# Side-chain replacements in an antibody against acyl-CoA dehydrogenase

Our target was an acyl-CoA dehydrogenase, possibly a single domain of the enzyme. The site was mostly helical, with a short N-terminal strand and a few loops. The structures and binding effects we discuss were computed, so they are plausible estimates rather than measurements.

The target sequence: MQTLEGGRIGIASQALGIAQGAFDQALAYSQEREQFGRPISTKQAIQFMLADMATQIEAARLLVYQAAYLKDQKLPHGKASSMAKVFASEVAMKVTTQAVQIHGGYGYSREYPVERMMRDAKITEIYEGTSEIQRLVIANHLIKGK

The starting antibody Fv: VH: DVQLQESGPSLVKPSQTLSLTCSVTGDSITNLDGSWIRKFPGNRLEYMGYVQPLGGTVYNPSLKSRISITRDTSKNQYYLDLNSVTTEDTATYYCANTQDGYWGQGTLVTVSA VL: DIVLTQSPATLSVTPGNSVSLSCRASQSVELFLHWYQQKSHESPRLLIKFANIRHSGIPSRFSGSGSGTDFTLSINSVETEDFGMYFCQQSDEDPYTFGGGTKLEIK

Computed backbone of the complex, before any changes:
Amino acid sequence: MQTLEGGRIGIASQALGIAQGAFDQALAYSQEREQFGRPISTKQAIQFMLADMATQIEAARLLVYQAAYLKDQKLPHGKASSMAKVFASEVAMKVTTQAVQIHGGYGYSREYPVERMMRDAKITEIYEGTSEIQRLVIANHLIKGK
Amino acid sequence: DVQLQESGPSLVKPSQTLSLTCSVTGDSITNLDGSWIRKFPGNRLEYMGYVQPLGGTVYNPSLKSRISITRDTSKNQYYLDLNSVTTEDTATYYCANTQDGYWGQGTLVTVSA
Amino acid sequence: DIVLTQSPATLSVTPGNSVSLSCRASQSVELFLHWYQQKSHESPRLLIKFANIRHSGIPSRFSGSGSGTDFTLSINSVETEDFGMYFCQQSDEDPYTFGGGTKLEIK
């Protein structure tokens, strides 16, 4: 199969992957980079940022899986798809921004620069309808009881 | 502003492969979706498929065994290959970034013996 | 595939009058419905995206409405430059599909 999952679920899945990638880089960097003789991962501020990132990523993963499950079962999935899309894309923006902060002004790497991840995350916010469009879709379902 | 331009042959024989190039200026195709759309005689439009900004492709199932859409980000180009064409594939072919409303001028491809 | 049915197929109008063009989807497409104009020998021109958002540079006489399965493109005070084909297109589910078009012509 040469095709990928399209639409809102596809974009949400891509956003999730970007967020996971940025988190993995931030976690690895925090354990390698030292200040005052210890990895920066021992700093409480960094630990809290990493915990928040991981929590948001897991929440996004569950929403994407729920939307994908509903679609696979041929059940109504429009609301769930918009929820997954808006949440995962916004999480990707938050996580990539925090990954840059953890890298401190040196958010480059040879293999996968966090600045590129931020641009890719922004694309997932815009593509397949903006966050505003997604919220309107969700609201329509809530108001109509569906 | 983004500009797209189709290029390729205007005449293709039945059973051959139709190959078109879309050259894009004004932005990197890594920030854009790239779509191929054709208009048949009689004003019927068909969405053939697209390449997502991050590289994934989506094809119309009616074409799935014959179509290939690729890109080269270093040349900032999209490519369409349509295999085993028949006279029913005669159409004007467009490349487009439909999210932002940018369309190429279109190229008429005639399939005839 | 989601079928988009446009009506009427042809609409004759005197310039200065207002018209409404219909697009009906075979299943809900939420707000993921877009409108294009195509004049003879030109590429399609995006008019309205996501049911009711006018694209940049499109005159205010064009407006869109609807959600779900029923959508309308309205043209207030039609001008001579508005004659041509109008298509709706959905981007809710793959494959994306177009409607059959409405021809707007001078009465």
């Amino acid at each position: 199969m040469q095709t990928l999952e399209g639409g809102r679920i596809g974009i949400a899945s891509q956003a999730l992957g970007i967020a996971q990638g940025a988190f993995d880089q931030a976690l690895a960097y925090s354990q390698e980079r030292e200040q005052f003789g210890r990895p920066i991962s021992t700093k409480q501020a960094i630990q809290f940022m990493l915990a928040d990132m991981a929590t948001q990523i897991e929440a996004a993963r569950l929403l994407v899986y729920q939307a994908a499950y509903l679609k696979d079962q041929k059940l109504p999935h429009g609301k769930a798809s918009s929820m997954a899309k808006v949440f995962a894309s916004e999480v990707a923006m938050k996580v990539t921004t925090q990954a840059v902060q953890i890298h401190g002004g040196y958010g480059y790497s040879r293999e996968y620069p966090v600045e590129r991840m931020m641009r890719d995350a922004k694309i997932t916010e815009i593509y397949e309808g903006t966050s505003e469009i997604q919220r309107l879709v969700i609201a329509n379902h809530l108001i109509k009881g569906k | 502003d983004v500009q797209l331009q189709e290029s390729g042959p205007s005449l293709v024989k039945p059973s051959q492969t139709l190959s078109l190039t879309c050259s894009v200026t004004g932005d990197s195709i890594t920030n854009l979706d790239g779509s191929w759309i054709r208009k048949f005689p009689g004003n019927r439009l068909e969405y053939m498929g697209y390449v997502q900004p991050l590289g994934g492709t989506v094809y119309n199932p009616s074409l799935k065994s014959r179509i290939s859409i690729t890109r080269d980000t270093s040349k900032n180009q999209y490519y369409l290959d349509l295999n085993s064409v028949t006279t029913e594939d005669t159409a004007t072919y467009y490349c487009a970034n439909t999210q932002d409303g940018y369309w190429g001028q279109g190229t008429l491809v005639t399939v005839s013996a | 595939d989601i079928v988009l049915t446009q009506s009427p197929a042809t609409l004759s109008v005197t310039p200065g009058n207002s018209v409404s063009l219909s697009c009906r989807a075979s299943q809900s497409v939420e707000l993921f419905l877009h409108w294009y104009q195509q004049k003879s020998h030109e590429s399609p021109r995006l008019l309205i995206k996501f049911a009711n958002i006018r694209h940049s540079g499109i005159p205010s006489r064009f407006s869109g409405s609807g959600s779900g399965t029923d959508f309308t493109l309205s043209i207030n005070s039609v001008e001579t430059e508005d004659f041509g084909m109008y298509f709706c297109q959905q981007s809710d589910e793959d494959p994306y599909t177009f409607g059959g078009g409405t021809k707007l012509e001078i009465k």

Binder residues are marked HC or LC, for heavy or light chain, and numbered sequentially along each chain. Unmarked residues belong to the target. Each trial was compared with the parent sequence, the best design up to that point.

## Alanine in place of HC Tyr59

With alanine in place of HC Tyr59, predicted binding stayed about the same. The tyrosine had rested against Thr3, while alanine made no lasting contact. New contacts elsewhere, including a hydrogen bond from HC Tyr50 to the Gly7 backbone, may have compensated. The parent sequence stood.

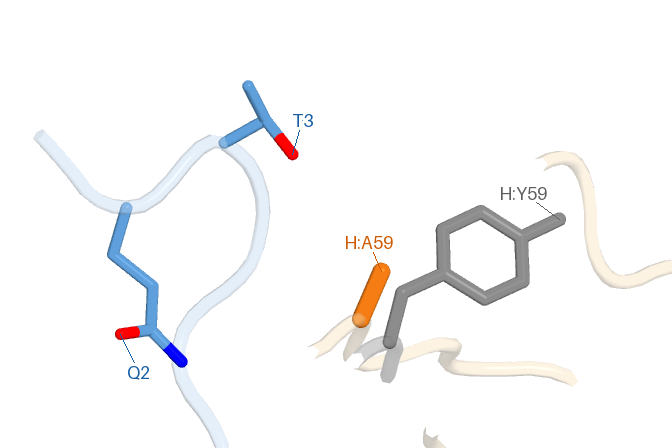
Alanine in place of HC Tyr59 near Gln2 and Thr3, with the old side chain gray, the new one orange and target residues blue. Each close-up shows one of several predicted models, with close polar atoms joined by dashes; the text counts only contacts that most of the models share.

## Glycine in place of HC Asp33

Installing glycine in place of HC Asp33 gave a better predicted binder. The aspartate had packed against Tyr127, which glycine only grazed, and LC Glu93 and LC Asp94 gained hydrogen bonds to His77 and the Gly6 backbone. Perhaps a carboxylate had been costly to bury beside an aromatic ring. This variant became the parent sequence.

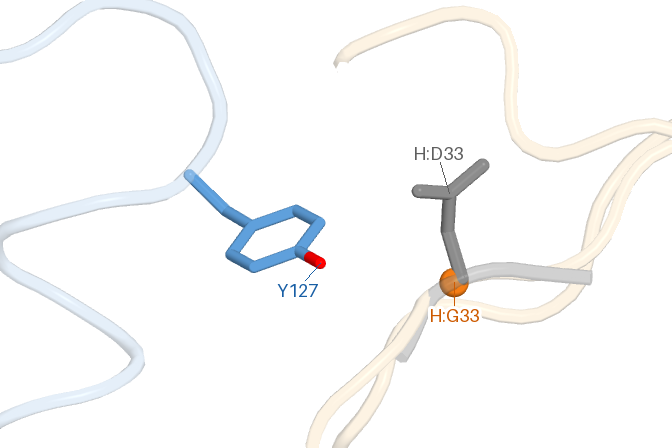
Glycine in place of HC Asp33, beside Tyr127.

## Tryptophan in place of HC Pro53, threonine in place of LC Glu30

Against tryptophan in place of HC Pro53 plus threonine in place of LC Glu30, the parent sequence held a large predicted advantage, and stayed. Proline had fitted against Ile123 and Tyr127, while glutamate lay on Val137 and hydrogen-bonded to His141. The variant could not be placed reliably. Tryptophan's bulk or threonine's short reach could have been responsible.

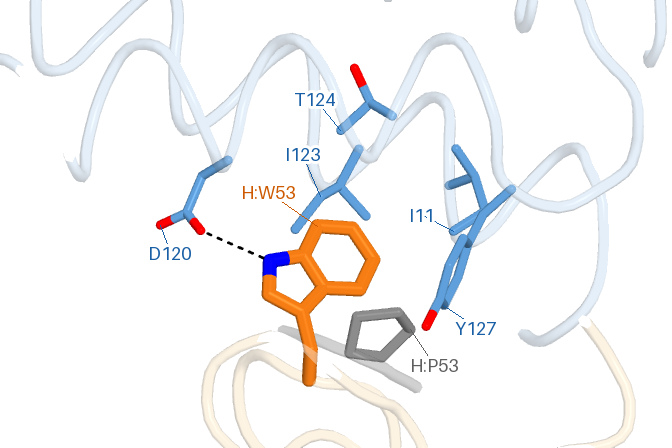
Tryptophan in place of HC Pro53, with Ile123, Tyr127 and neighbors.

## Lysine in place of HC Asn31

Lysine in place of HC Asn31 was roughly neutral for predicted binding. Both residues merely brushed Ile123, suggesting a peripheral position with room for a charge. The LC Asp94 bond to Gly6 disappeared at no evident cost. The lysine was not kept.

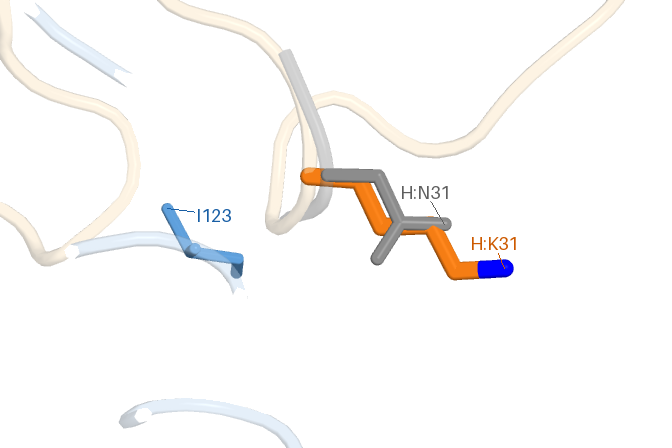
Lysine in place of HC Asn31, near Ile123.

## Phenylalanine in place of HC Tyr50, isoleucine in place of LC Phe32

With phenylalanine in place of HC Tyr50 and isoleucine in place of LC Phe32, predicted binding weakened sharply. The tyrosine had hydrogen-bonded to the Gly7 backbone, and LC Phe32 had nestled against Arg8, Ile133 and Val137. A hydroxyl and a flat ring vanished together, and no trustworthy complex emerged, so this trial could not separate their effects. Both replacements were dropped.

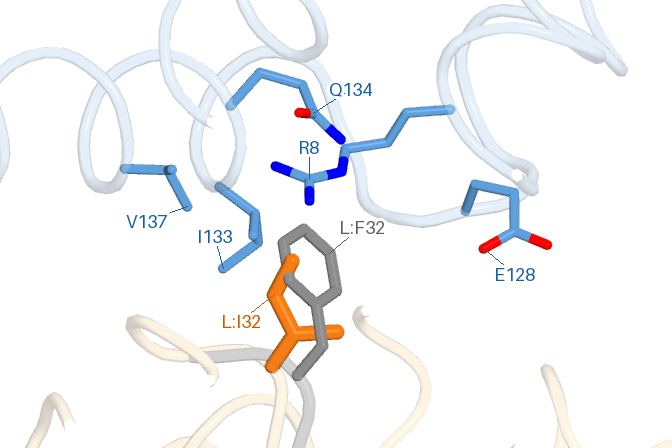
Isoleucine in place of LC Phe32, with Arg8, Ile133, Val137 and neighbors.

## Tyrosine in place of HC Val58, histidine in place of LC Glu30

Installing tyrosine in place of HC Val58 and histidine in place of LC Glu30 produced a far poorer predicted binder. Valine had only skimmed Gly6, whereas glutamate had engaged Val137 and His141. The variant's position on the target was uncertain. Both pairs that removed LC Glu30 fared badly, casting suspicion on that loss without isolating it. We stayed with the parent sequence.

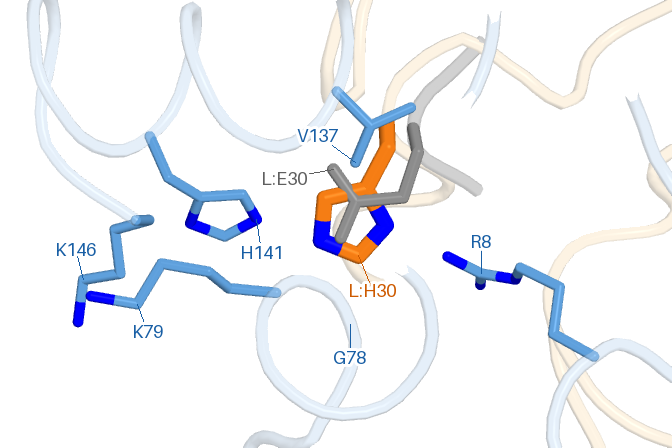
Histidine in place of LC Glu30, with Val137, His141 and neighbors.

## Alanine in place of LC Asp92

Alanine in place of LC Asp92 roughly tied with the parent sequence in predicted binding. The aspartate's salt bridge to Arg8 was lost, and alanine scarcely reached that residue. However, LC Glu30 formed its own bridge to Arg8 and packed against Gly78, so one acid apparently covered for another. The aspartate remained.

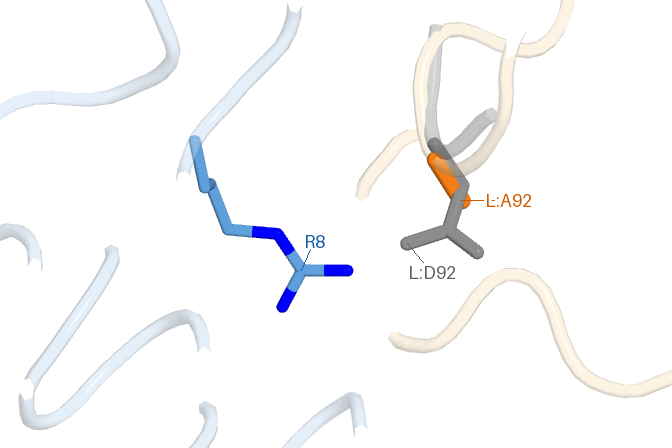
Alanine in place of LC Asp92, beside Arg8.

## Asparagine in place of HC Gln52, isoleucine in place of HC Thr57

Asparagine in place of HC Gln52, together with isoleucine in place of HC Thr57, was favorable for predicted binding. The shorter amide preserved the hydrogen bond to Gln14. Threonine had no stable contact in the parent sequence, but isoleucine packed against Met1 and paired backbone to backbone with Leu4, as might suit a strand-favoring residue. The HC Gly33 backbone also bonded to Tyr127, while LC Asp94 released Gly6. Neither replacement could be credited alone, and both entered the parent sequence.

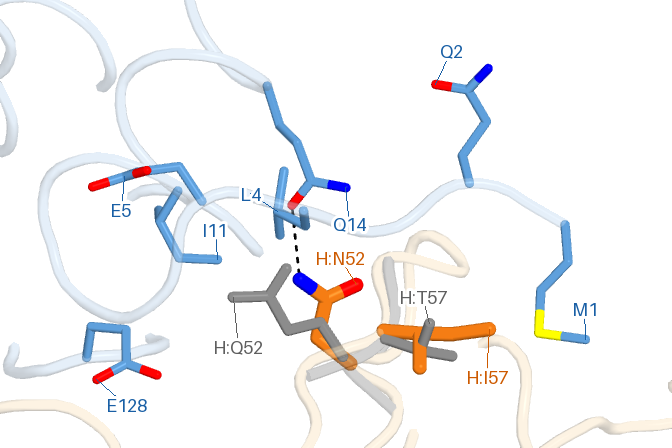
Asparagine in place of HC Gln52 and isoleucine in place of HC Thr57, with Met1, Leu4, Gln14 and neighbors.

## Glycine in place of HC Asn52

When glycine went in place of HC Asn52, predicted binding fell steeply. Glutamine and asparagine had each offered Gln14 a hydrogen bond. Glycine had no side chain to offer, and no dependable binding arrangement was found. The missing amide, or a looser loop, was the likely cause. Asparagine stayed.

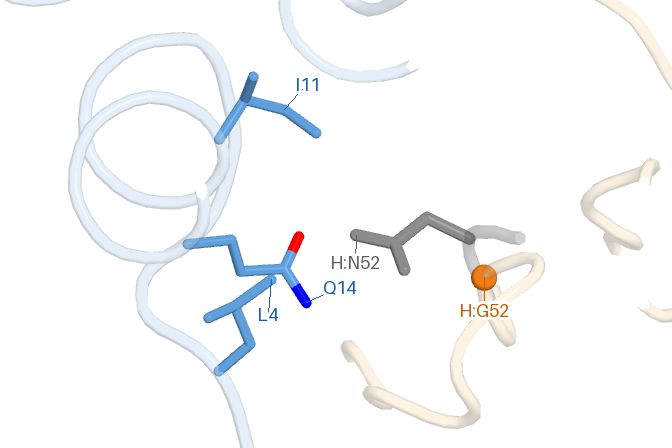
Glycine in place of HC Asn52, laid onto the earlier design's pose, with Leu4, Ile11 and Gln14.

## Proline in place of LC Phe32

Proline in place of LC Phe32 made a much weaker predicted binder. It held none of the ring's contacts with Arg8, Ile133 and Val137. LC Glu30 also lost its packing on Val137 and bond to His141, and HC Gly33 its bond to Tyr127, despite a few gains elsewhere. This single replacement suggested that the ring supported the wider interface, though proline may also have distorted the loop. It was discarded.

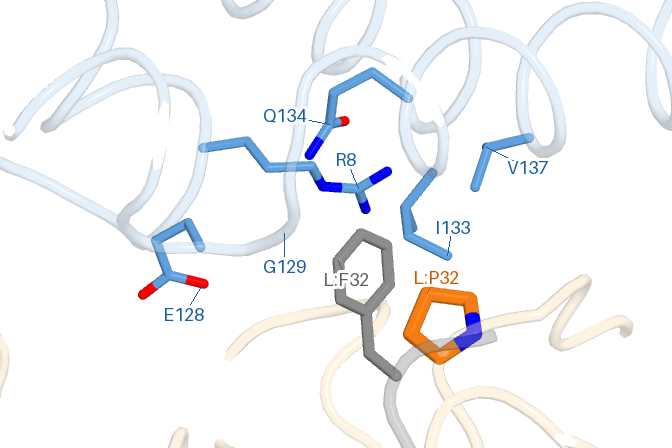
Proline in place of LC Phe32, with Arg8, Ile133, Val137 and neighbors.

## Histidine in place of HC Leu54

Between histidine in place of HC Leu54 and the parent sequence, the prediction heavily favored the parent. Leucine had tucked against Gln14, Asp120 and Ile123, while the variant had no convincing placement. A rigid, polar ring probably fitted this spot poorly, even with polar neighbors. Leucine was retained.

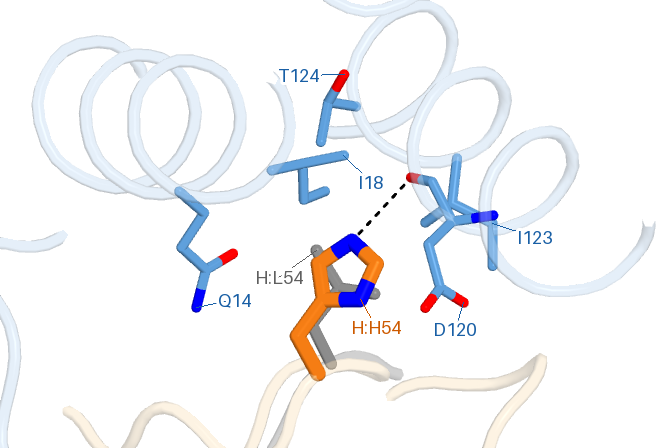
Histidine in place of HC Leu54, with Gln14, Asp120, Ile123 and neighbors.

## Proline in place of HC Tyr50

Proline in place of HC Tyr50 was about neutral for predicted binding and was not adopted. The hydrogen bond to Gly7 went, while HC Val51 and HC Arg71 settled against Met1 and HC Gly55 paired with the Gln2 backbone. The hydroxyl thus seemed dispensable, pointing to the loss of LC Phe32 as the likelier problem in the earlier pair.

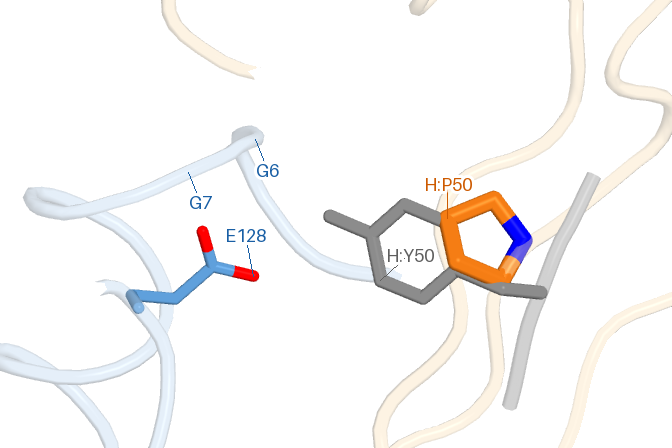
Proline in place of HC Tyr50, with Gly6, Gly7 and Glu128.

## Leucine in place of HC Ile57

With leucine in place of HC Ile57, predicted binding was essentially unchanged. Leucine kept the backbone bond to Leu4 and added one to Gln2, while HC Val51 and HC Arg71 took over the packing against Met1. Backbone pairing seemed to matter more than side-chain branching. The parent sequence kept isoleucine.

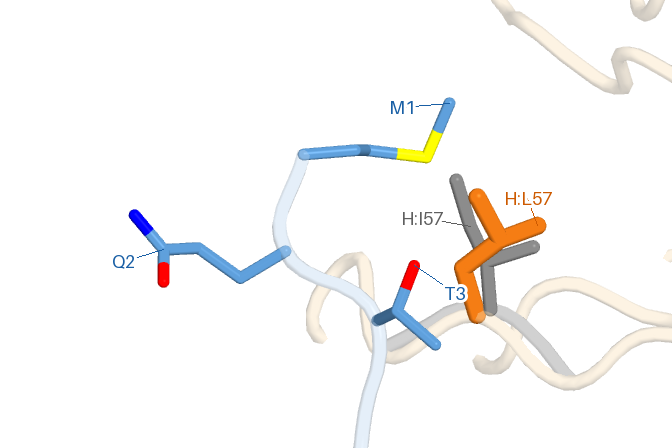
Leucine in place of HC Ile57, with Met1, Gln2 and Thr3.

## Arginine in place of LC Tyr96

Installing arginine in place of LC Tyr96 yielded a stronger predicted binder. Tyrosine's hydrogen bond to Glu128 became a salt bridge, and the complementary charge plausibly explained the gain. Arginine joined the parent sequence.

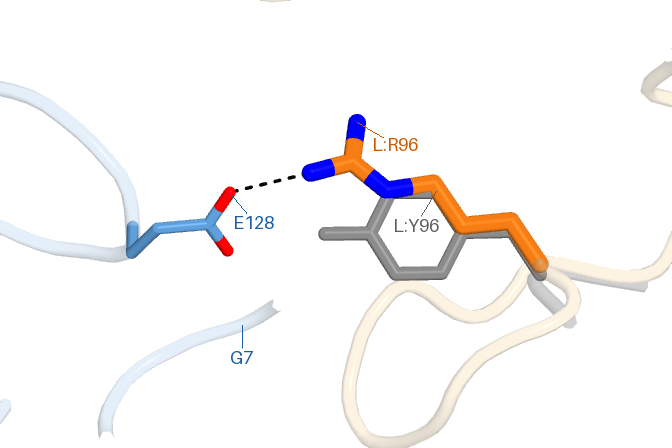
Arginine in place of LC Tyr96, with Gly7 and Glu128.

## Tyrosine in place of LC Leu31, glutamate in place of LC Phe32

Tyrosine in place of LC Leu31 with glutamate in place of LC Phe32 trailed the parent sequence badly in predicted binding. Leucine had covered Leu136 and Val137, but tyrosine lay against Asn140 instead. Glutamate gave up the ring's packing and brought a like charge near Glu128, and both HC Gly33 and HC Asn97 lost hydrogen bonds to Tyr127. Lost hydrophobic contact and repulsion may each have contributed. Neither replacement was kept.

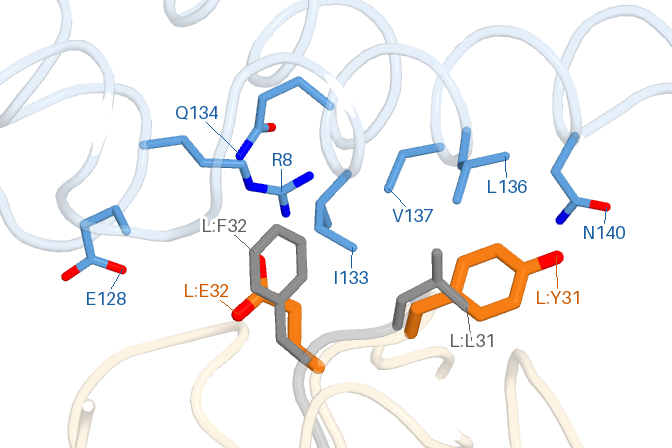
Tyrosine in place of LC Leu31 and glutamate in place of LC Phe32, with Glu128, Val137, Asn140 and neighbors.

## What the predictions favored

The best design carried HC Gly33, HC Asn52, HC Ile57 and LC Arg96. Its predicted binding far surpassed that of the starting design, though the modelled interface was only moderately certain.

Its sequence: VH: DVQLQESGPSLVKPSQTLSLTCSVTGDSITNLGGSWIRKFPGNRLEYMGYVNPLGGIVYNPSLKSRISITRDTSKNQYYLDLNSVTTEDTATYYCANTQDGYWGQGTLVTVSA VL: DIVLTQSPATLSVTPGNSVSLSCRASQSVELFLHWYQQKSHESPRLLIKFANIRHSGIPSRFSGSGSGTDFTLSINSVETEDFGMYFCQQSDEDPRTFGGGTKLEIK

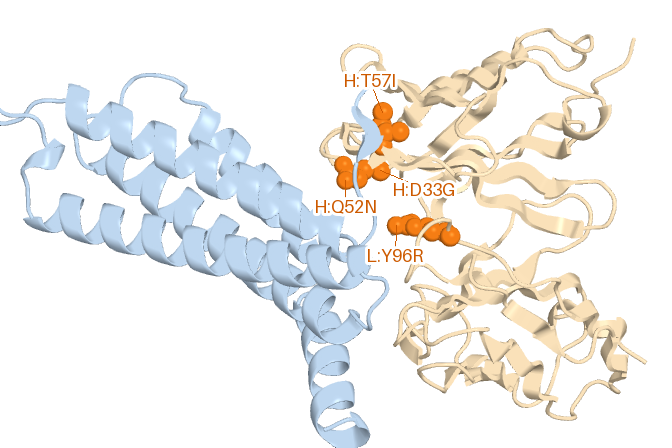
The final complex, with the target pale blue, the binder pale orange and side chains that differ from the start as orange spheres.

The predictions favored nonpolar cover for the helices: LC Leu31 and LC Phe32 over Ile133, Leu136 and Val137, and HC Pro53 and HC Leu54 against Ile123. They preferred glycine to aspartate at HC 33 beside Tyr127, and favored an amide at HC 52 for Gln14, an aliphatic residue at HC 57 pairing with the Leu4 backbone, and a positive charge at LC 96 for Glu128. An acid near Arg8 and His141 also seemed useful.

HC 31, HC 50, HC 59 and LC 92 each tolerated the single replacement tried there. The predictions argued against removing the LC Phe32 ring, stripping the HC 52 amide or putting histidine at HC 54 and, more tentatively, against replacing LC Glu30 or bringing an acid close to Glu128.